# How a nanobody meets a greasy helix and an open strand

How does a small protein hold a surface that is oily in the middle, charged at the rim, and edged by a strand whose backbone still has hydrogen bonds to offer? Grease wants grease, the charges want opposite partners, and the strand wants another backbone beside it. One binding loop must satisfy all of this without becoming too bulky to fit.

The target is the alpha-D-phosphohexomutase alpha/beta/alpha domain-containing protein from Thermus, and the binder is a nanobody. Every structure and every binding effect here comes from computation, not measurement, and only experiments could confirm them.

Target sequence: MGLEEDLRELHPLPHPLFYGVDPDPKPENLPTLLVLMKAVEPPAVGFALDGDADRLSVVLPGGEVMPPDRVLKALEEALKGKEVQGDGQGRYLFPWYLPEPDPFLAALLLMGKLL

Starting nanobody: DVQLVESGGGLVQAGGSLRVSCAASGRTSDILLMGWFRQAPGKEREFVAAIRWSNDKTYYADSVKGRFTISRDSAKNTVYLQMNSLKPEDTAVYYCAAFARPPGGHSSLLSGLSYWGQGTQVTVSS

Residues are numbered sequentially along each chain, not by an antibody scheme.

Where does the starting design touch? The target's helix residues F104, L105, L108 and M111 form the oily ground. The binder's L33 (CDR1), F37 and F47 (framework), and A50 and Y59 (CDR2) lie against parts of it. At the rim, binder K57 pairs with target D102, D62 with K82, and E44 with K113. CDR3 runs along the target strand, where the backbones of L110 and G112 hydrogen-bond with those of L49 and F47.

Each mutant below is built on the working design, meaning the best one so far, and is compared with it. Only a mutant that beats it is carried forward.

## H106T + L110W + S114L

What happens when three CDR3 positions change together, with histidine becoming threonine, leucine becoming tryptophan, and serine becoming leucine? A predicted loss, so the starting design stays the working design. There, H106 has no steady partner, L110 pairs with target L49 through the backbone and covers it with its side chain, and S114 rests on M111. The mutant cannot be placed with confidence, so it has no new contacts to compare. Tryptophan's extra bulk may be hard to fit beside the strand, but the three changes cannot be separated.

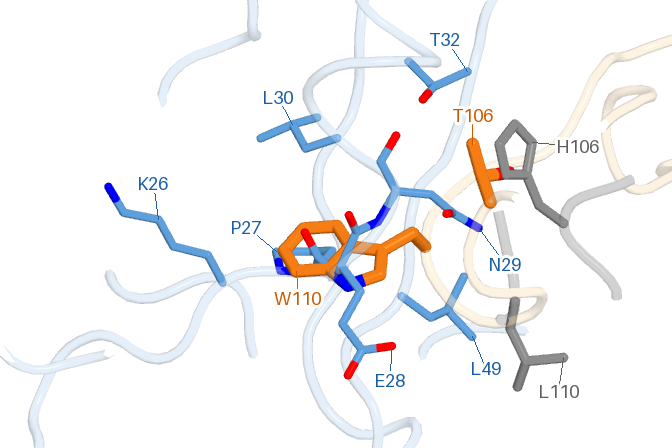
H106T and L110W laid onto the earlier design's pose, near target residues T32 and L49, with old side chains in gray, new ones in orange and the target's residues in blue. Throughout, dashed lines are the polar contacts of just the one model drawn; only those that persist from model to model count as bonds in the text.

## Y59F

What if the CDR2 tyrosine loses only its hydroxyl group? The predicted loss is large, and the change is dropped. In the working design, Y59 sits against target Y97, D102, L105 and L108, a mostly oily setting with one acid in it. With phenylalanine the model no longer settles on a reliable placement. Because this change stands alone, the loss belongs to it. Phenylalanine keeps the aromatic ring, so the polar hydroxyl is probably what matters.

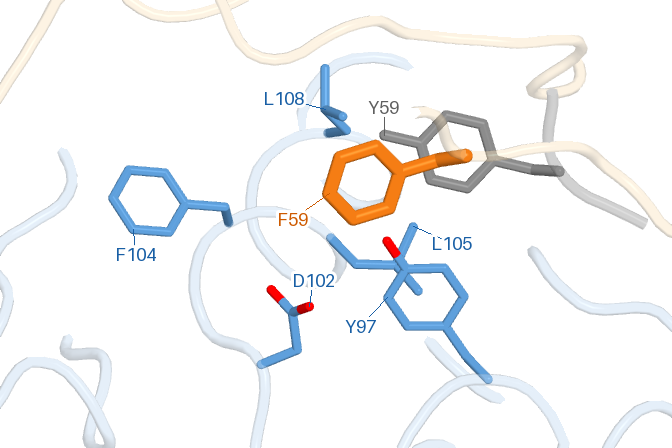
Y59F, with target residues Y97, D102, F104, L105 and L108.

## F99L + H106P + S111V

Now three more CDR3 changes: a smaller oily residue at 99, a proline at 106, and an oily valine in place of serine at 111. How does this mutant fare? It brings a predicted gain and becomes the working design. F99 had touched target F47 and L49; L99 touches F47 and M111 instead. Position 106 has no steady contact before or after. S111 had rested on A48, while V111 only grazes F47. The whole pose shifts as well, so the gain cannot be pinned on one change. Leucine at 99 is at least a natural match for two oily neighbors.

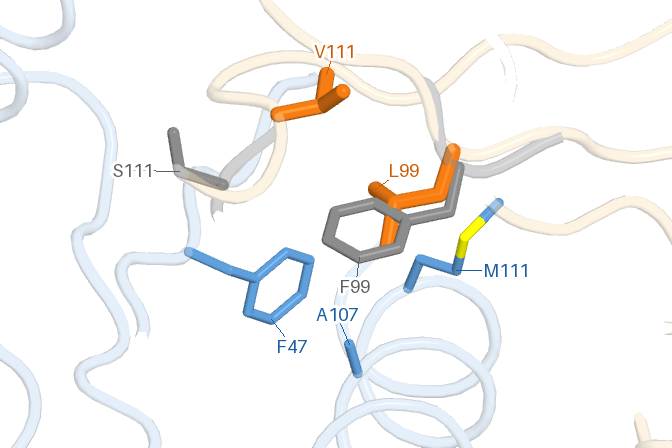
F99L and S111V, with the old binder laid onto the new pose, near target residues F47, A107 and M111.

## G112F

Can a CDR3 position with no side chain carry a large aromatic one? The modelled interaction gets stronger, and G112F is carried forward. G112 had only skimmed target L33, V45, G46 and F47. F112 forms a backbone-to-backbone hydrogen bond with F47 and covers L49. Elsewhere, binder L32 now reaches F104, R45 reaches L115, and the side chain of S114 hydrogen-bonds to the backbone of V45. There is a price: K57 loses its salt bridge with D102, and T58 loses its backbone hydrogen bond to Y97. This change is made alone, so the net gain is its own, plausibly because an oily ring suits oily L49.

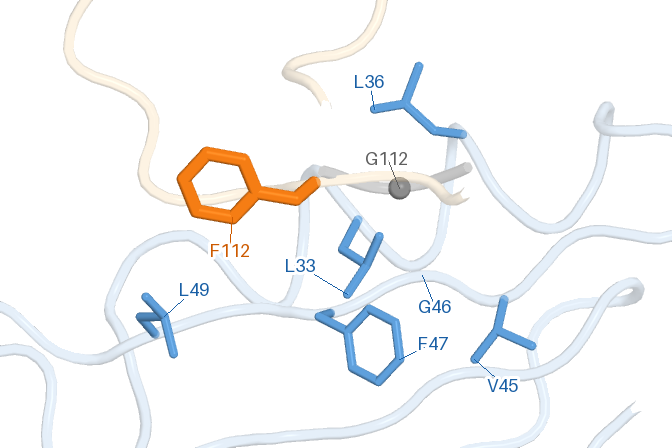
G112F, with target residues L33, L36, V45, G46, F47 and L49.

## L109G + L110S + V111S

What if three neighboring oily residues in CDR3 give way to a glycine and two serines, the last restoring the starting residue at 111? Again a predicted gain, and all three changes are kept. Yet the listed contacts hardly move. Position 109 still just brushes target N29, position 110 still pairs with and covers L49, and position 111 still rests on L33. The contacts therefore don't explain the improvement, and they don't say which change supplies it. What they do show is that a small serine can hold the place at L49.

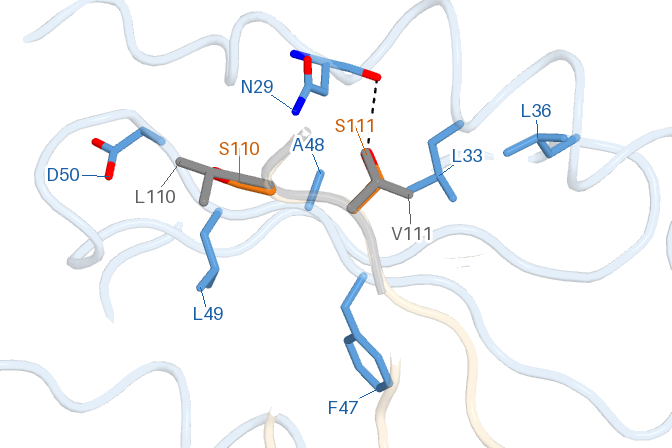
L110S and V111S, with target residues L33, L36, F47, A48 and L49 among those drawn.

## Y59G + P102Q + F112L

How does the working design respond when Y59 loses its side chain, P102 in CDR3 becomes polar glutamine, and F112 shrinks to leucine? With a large predicted loss; none of the three is kept. Y59 had covered target Y97, F104, L105 and L108, whereas G59 merely grazes W96 and Y97. P102 had sat on L36, and Q102 now skims Y19. L112 gains oily contact with F47 and F104 and keeps L49, but the backbone bond to F47 is gone. The binder sits in a different pose, so blame is shared, though losing the whole tyrosine side chain probably hurts.

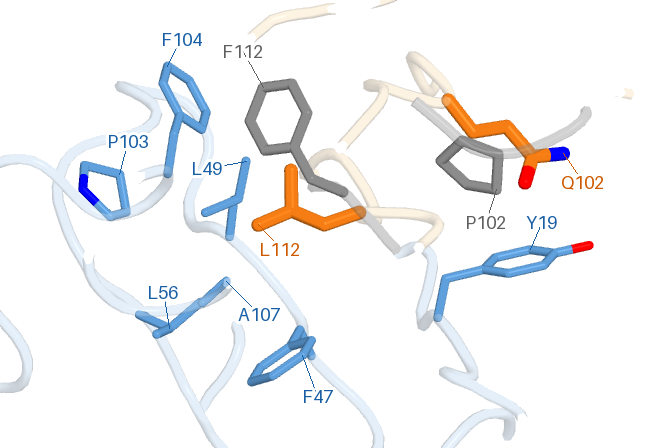
P102Q and F112L, with the old binder laid onto the new pose, near target residues Y19, F47, L49 and F104.

## L33I

Does it matter which oily residue sits at position 33 in CDR1, if size and greasiness stay the same? It does: this single change gives a predicted loss and is set aside. L33 touches target F104 and L108, while I33 touches only F104. Binder L32 and Y59 also let go of F104. In return, the K57 to D102 salt bridge and the T58 backbone bond to Y97 come back, and W116 finds P43, but these do not make up the difference. Since the two side chains differ only in shape, shape is the likely cause.

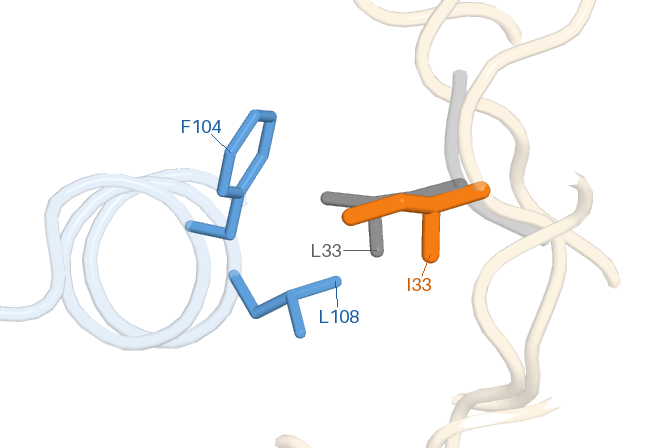
L33I, with target residues F104 and L108.

## R52F + L99T + G109E

What if CDR2 gains an aromatic at 52 while CDR3 takes a threonine at 99 and an acid at 109? The modelled interaction gets much weaker, and the working design stands. Position 52 lies on target F104 either way. L99 had touched F47 and M111; T99 keeps only M111. G109 had brushed N29, and E109 has no steady partner. As the pose shifts, S111 finds A48 and F112 finds F47 and A107, but L32 and L33 leave F104 and R45 leaves L115. Threonine's smaller, more polar side chain may suit this oily spot poorly, though it is not tested alone.

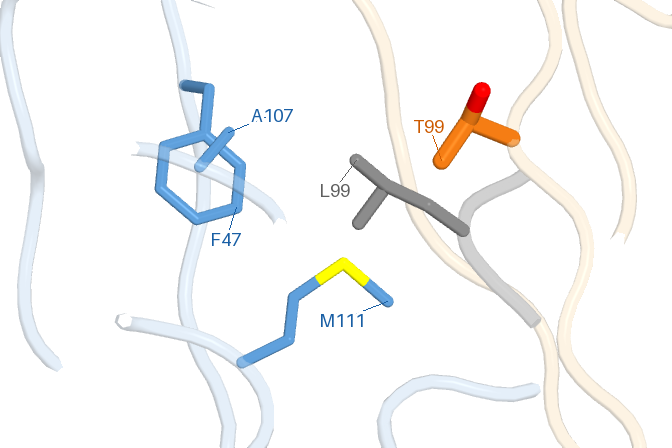
L99T, with target residues F47, A107 and M111.

## S114F

The CDR3 serine at 114 sits near oily M111, so would phenylalanine serve better? The prediction says no, by a large margin, and serine stays. S114 does three jobs: its backbone pairs with that of target V45, its side chain hydrogen-bonds to the same backbone, and it rests on M111. F114 covers M111 and L115 but makes neither hydrogen bond. K57 regains D102, while L33 loses F104 and R45 loses L115. This change is isolated, and the likely reason is that a phenylalanine side chain cannot hydrogen-bond as serine's does.

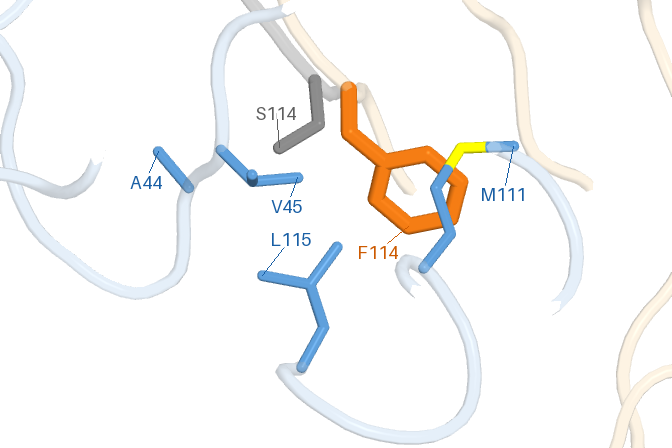
S114F, with target residues A44, V45, M111 and L115.

## M34T + S107N + G109R

What do changes do at positions that barely meet the target, with threonine at 34 in CDR1 and asparagine at 107 and arginine at 109 in CDR3? Together they bring a predicted loss, and none is adopted. Position 34 has no steady target contact before or after. N107 now brushes target N29, which R109 no longer reaches. F112 gains F47, but Y59 loses F104. These small exchanges don't clearly explain the result or single out a culprit.

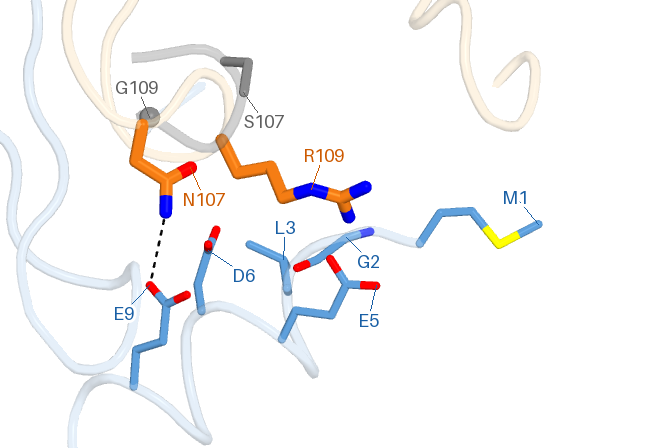
S107N and G109R, with the old binder laid onto the new pose, near target residues M1, G2, E5, D6 and E9.

## L33I + M34T + G109R

Suppose isoleucine at 33 joins threonine at 34 and arginine at 109. Where does that leave the binder? Far behind the working design, by prediction, which remains unchanged. This time I33 keeps both of leucine's partners, target F104 and L108. Position 34 still touches nothing steadily, and R109 gives up the slight contact with N29. The pose shifts, F112 picks up F47 and F104, and Y59 drops F104. The contacts don't account for so large a loss.

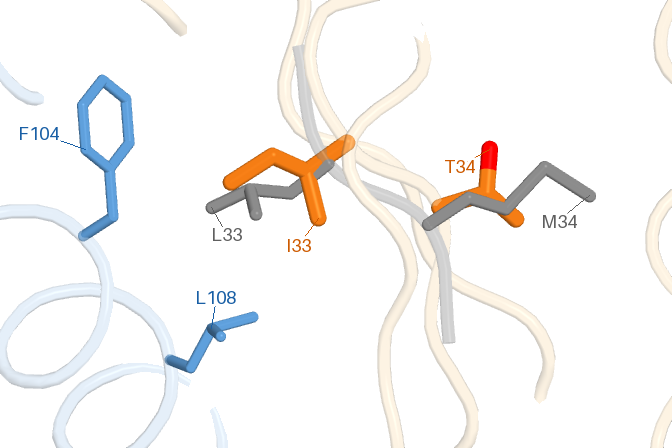
L33I and M34T, with target residues F104 and L108.

## Y59F + L113P + S114F

Can a proline at 113 in CDR3 change the picture when phenylalanine sits at both 59 and 114? No: the predicted loss is large, and the working design holds. It has Y59 on target Y97, F104, L105 and L108, L113 on M37, and S114 bonded to V45. The mutant has no dependable placement, so its contacts cannot be read. Y59F and S114F each lose heavily when made alone, which may be reason enough; what L113P adds is unknown.

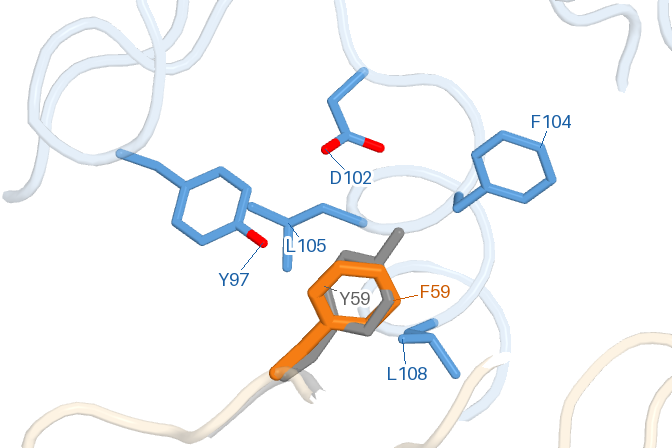
Y59F laid onto the earlier design's pose, with target residues Y97, D102, F104, L105 and L108.

## S108Y + S111I + L113F

Is more contact always better? Here CDR3 takes tyrosine at 108, isoleucine at 111 and phenylalanine at 113, and the result is a predicted loss, so all three are dropped. Y108 grazes target N29 just as S108 did. I111 touches N29, T32 and L33, where S111 had only L33. F113 spreads from M37 alone to L33, L36, M37, V40 and G46. Meanwhile Y59 loses F104 and P102 loses L36. The added bulk may cost more elsewhere than it earns locally, though the changes are not separated.

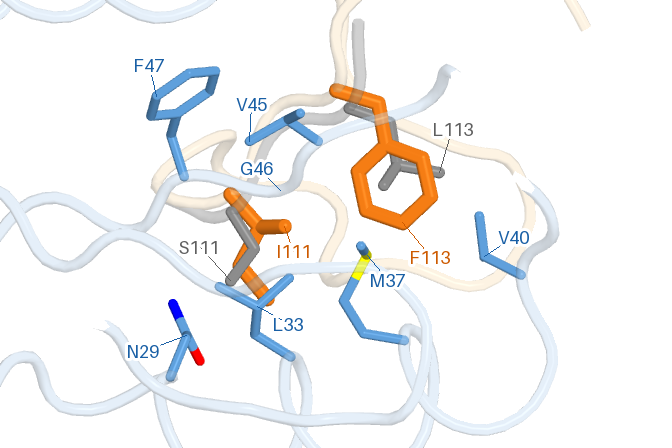
S111I and L113F, with target residues N29, L33, M37, V40 and G46 among those drawn.

## G109Y + S110D + S114R

What if the strand-facing part of CDR3 takes on an aromatic at 109, an acid at 110 and a base at 114? The modelled interaction becomes far weaker, and nothing is carried forward. Y109 only skims target L49. S110 had paired with and covered L49, but D110 just brushes F47, A48 and L49. R114 lies on M111 and L115, without serine's hydrogen bonds to V45. The pose shifts too: K57 regains D102 and meets L98, and T58 regains Y97, while L32 and Y59 lose F104 and R45 loses L115. A charged aspartate among oily residues is a plausible part of the problem.

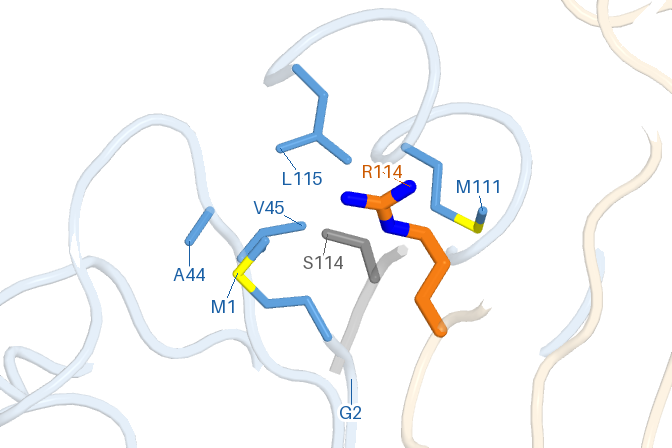
S114R, with target residues A44, V45, M111 and L115 among those drawn.

## L32R + L99P + S111R

How do two arginines, at 32 in CDR1 and 111 in CDR3, get on with a proline at 99? Badly, with a large predicted loss, and the working design is kept. R32 still lies on target F104. P99 touches L108 instead of F47 and M111. R111 leaves L33 for Y19, G20 and V21, and the binder adopts a different pose. A charged side chain is a poor match for oily L33, which may contribute, but no change is isolated.

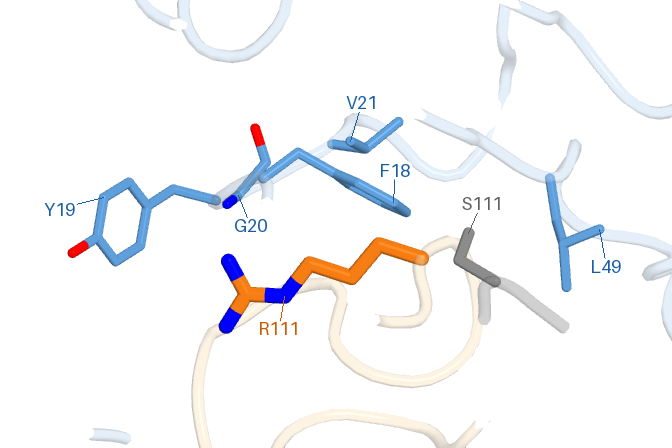
S111R, with the old binder laid onto the new pose, near target residues F18, Y19, G20, V21 and L49.

## S110L + F112V + S114L

Would the CDR3 strand do better with leucine at 110 and 114 and a smaller valine at 112? The model predicts a large loss, and the working design survives intact. In it, S110 pairs with and covers target L49, F112 pairs with F47 and covers L49, and S114 bonds to V45 and touches M111. The mutant gets no trustworthy placement, so the fate of these contacts is unknown. Leucine at 114 cannot supply serine's side-chain hydrogen bond, which may be one cause among three.

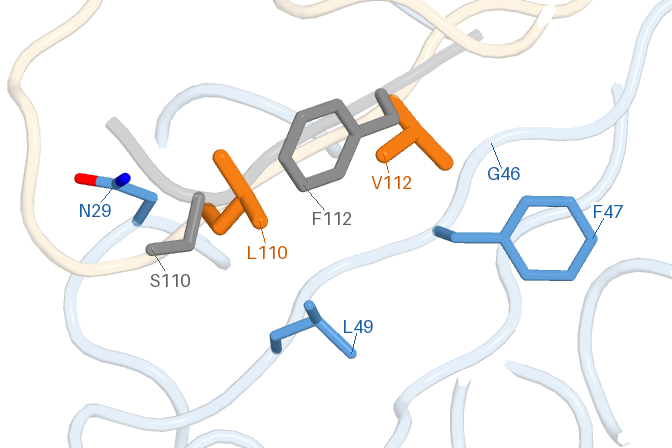
S110L and F112V laid onto the earlier design's pose, with target residues N29, G46, F47 and L49.

## L99Y

Does position 99 in CDR3 welcome an aromatic ring with a hydroxyl? This single change brings a large predicted loss, and leucine remains. L99 touches target F47 and M111, both oily. The tyrosine mutant cannot be placed reliably, so no replacement contacts can be named. Tyrosine is both larger and more polar than leucine, and either property could be the trouble.

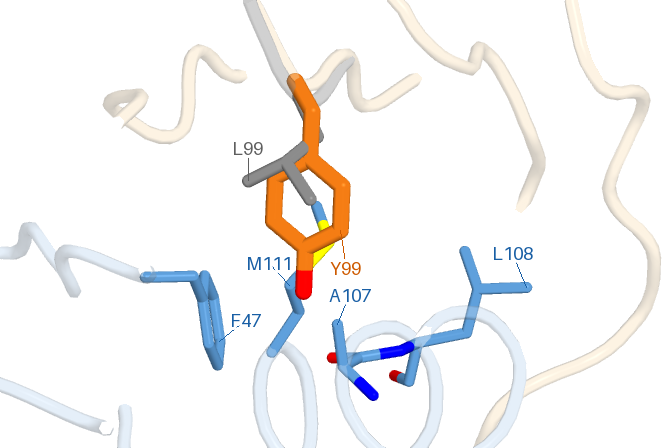
L99Y laid onto the earlier design's pose, with target residues F47, A107, L108 and M111.

## The design that remains

Which design is best overall? It is the one carrying F99L, H106P, L109G, L110S and G112F, with serine back at 111. Its predicted gain over the starting design is large, and its modelled interface is placed with confidence.

Final nanobody: DVQLVESGGGLVQAGGSLRVSCAASGRTSDILLMGWFRQAPGKEREFVAAIRWSNDKTYYADSVKGRFTISRDSAKNTVYLQMNSLKPEDTAVYYCAALARPPGGPSSGSSFLSYWGQGTQVTVSS

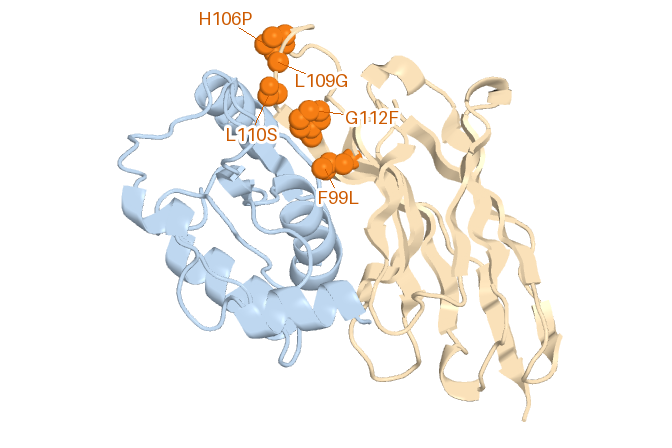
The whole final complex, with the target in pale blue, the binder in pale orange, and the side chains that differ from the start as orange spheres.

## What this target wants from a binder

Which positions carry the interface, and what does each ask for? Over the oily helix, the predictions favor tyrosine at 59, complete with its hydroxyl, and leucine rather than isoleucine at 33. At 99 they favor leucine: tyrosine loses on its own, while threonine and proline appear only in losing combinations.

Along the target strand, the predictions favor a CDR3 whose backbone pairs with V45, F47 and L49. Serine at 114 is the clearest case, since phenylalanine there loses alone, and leucine and arginine lose in company. Phenylalanine at 112 gains alone over glycine, and the mutants with leucine or valine there both lose, though never in isolation. Small serines at 110 and 111 belong to the best design, but their separate worth is untested.

What should be avoided? The predictions speak against trading a hydrogen-bonding serine for grease at 114 and, less certainly, against placing charge at 110 or 111 or adding bulk at 111 and 113. They also warn against counting contacts alone, because some mutants touch more of the target locally and still lose.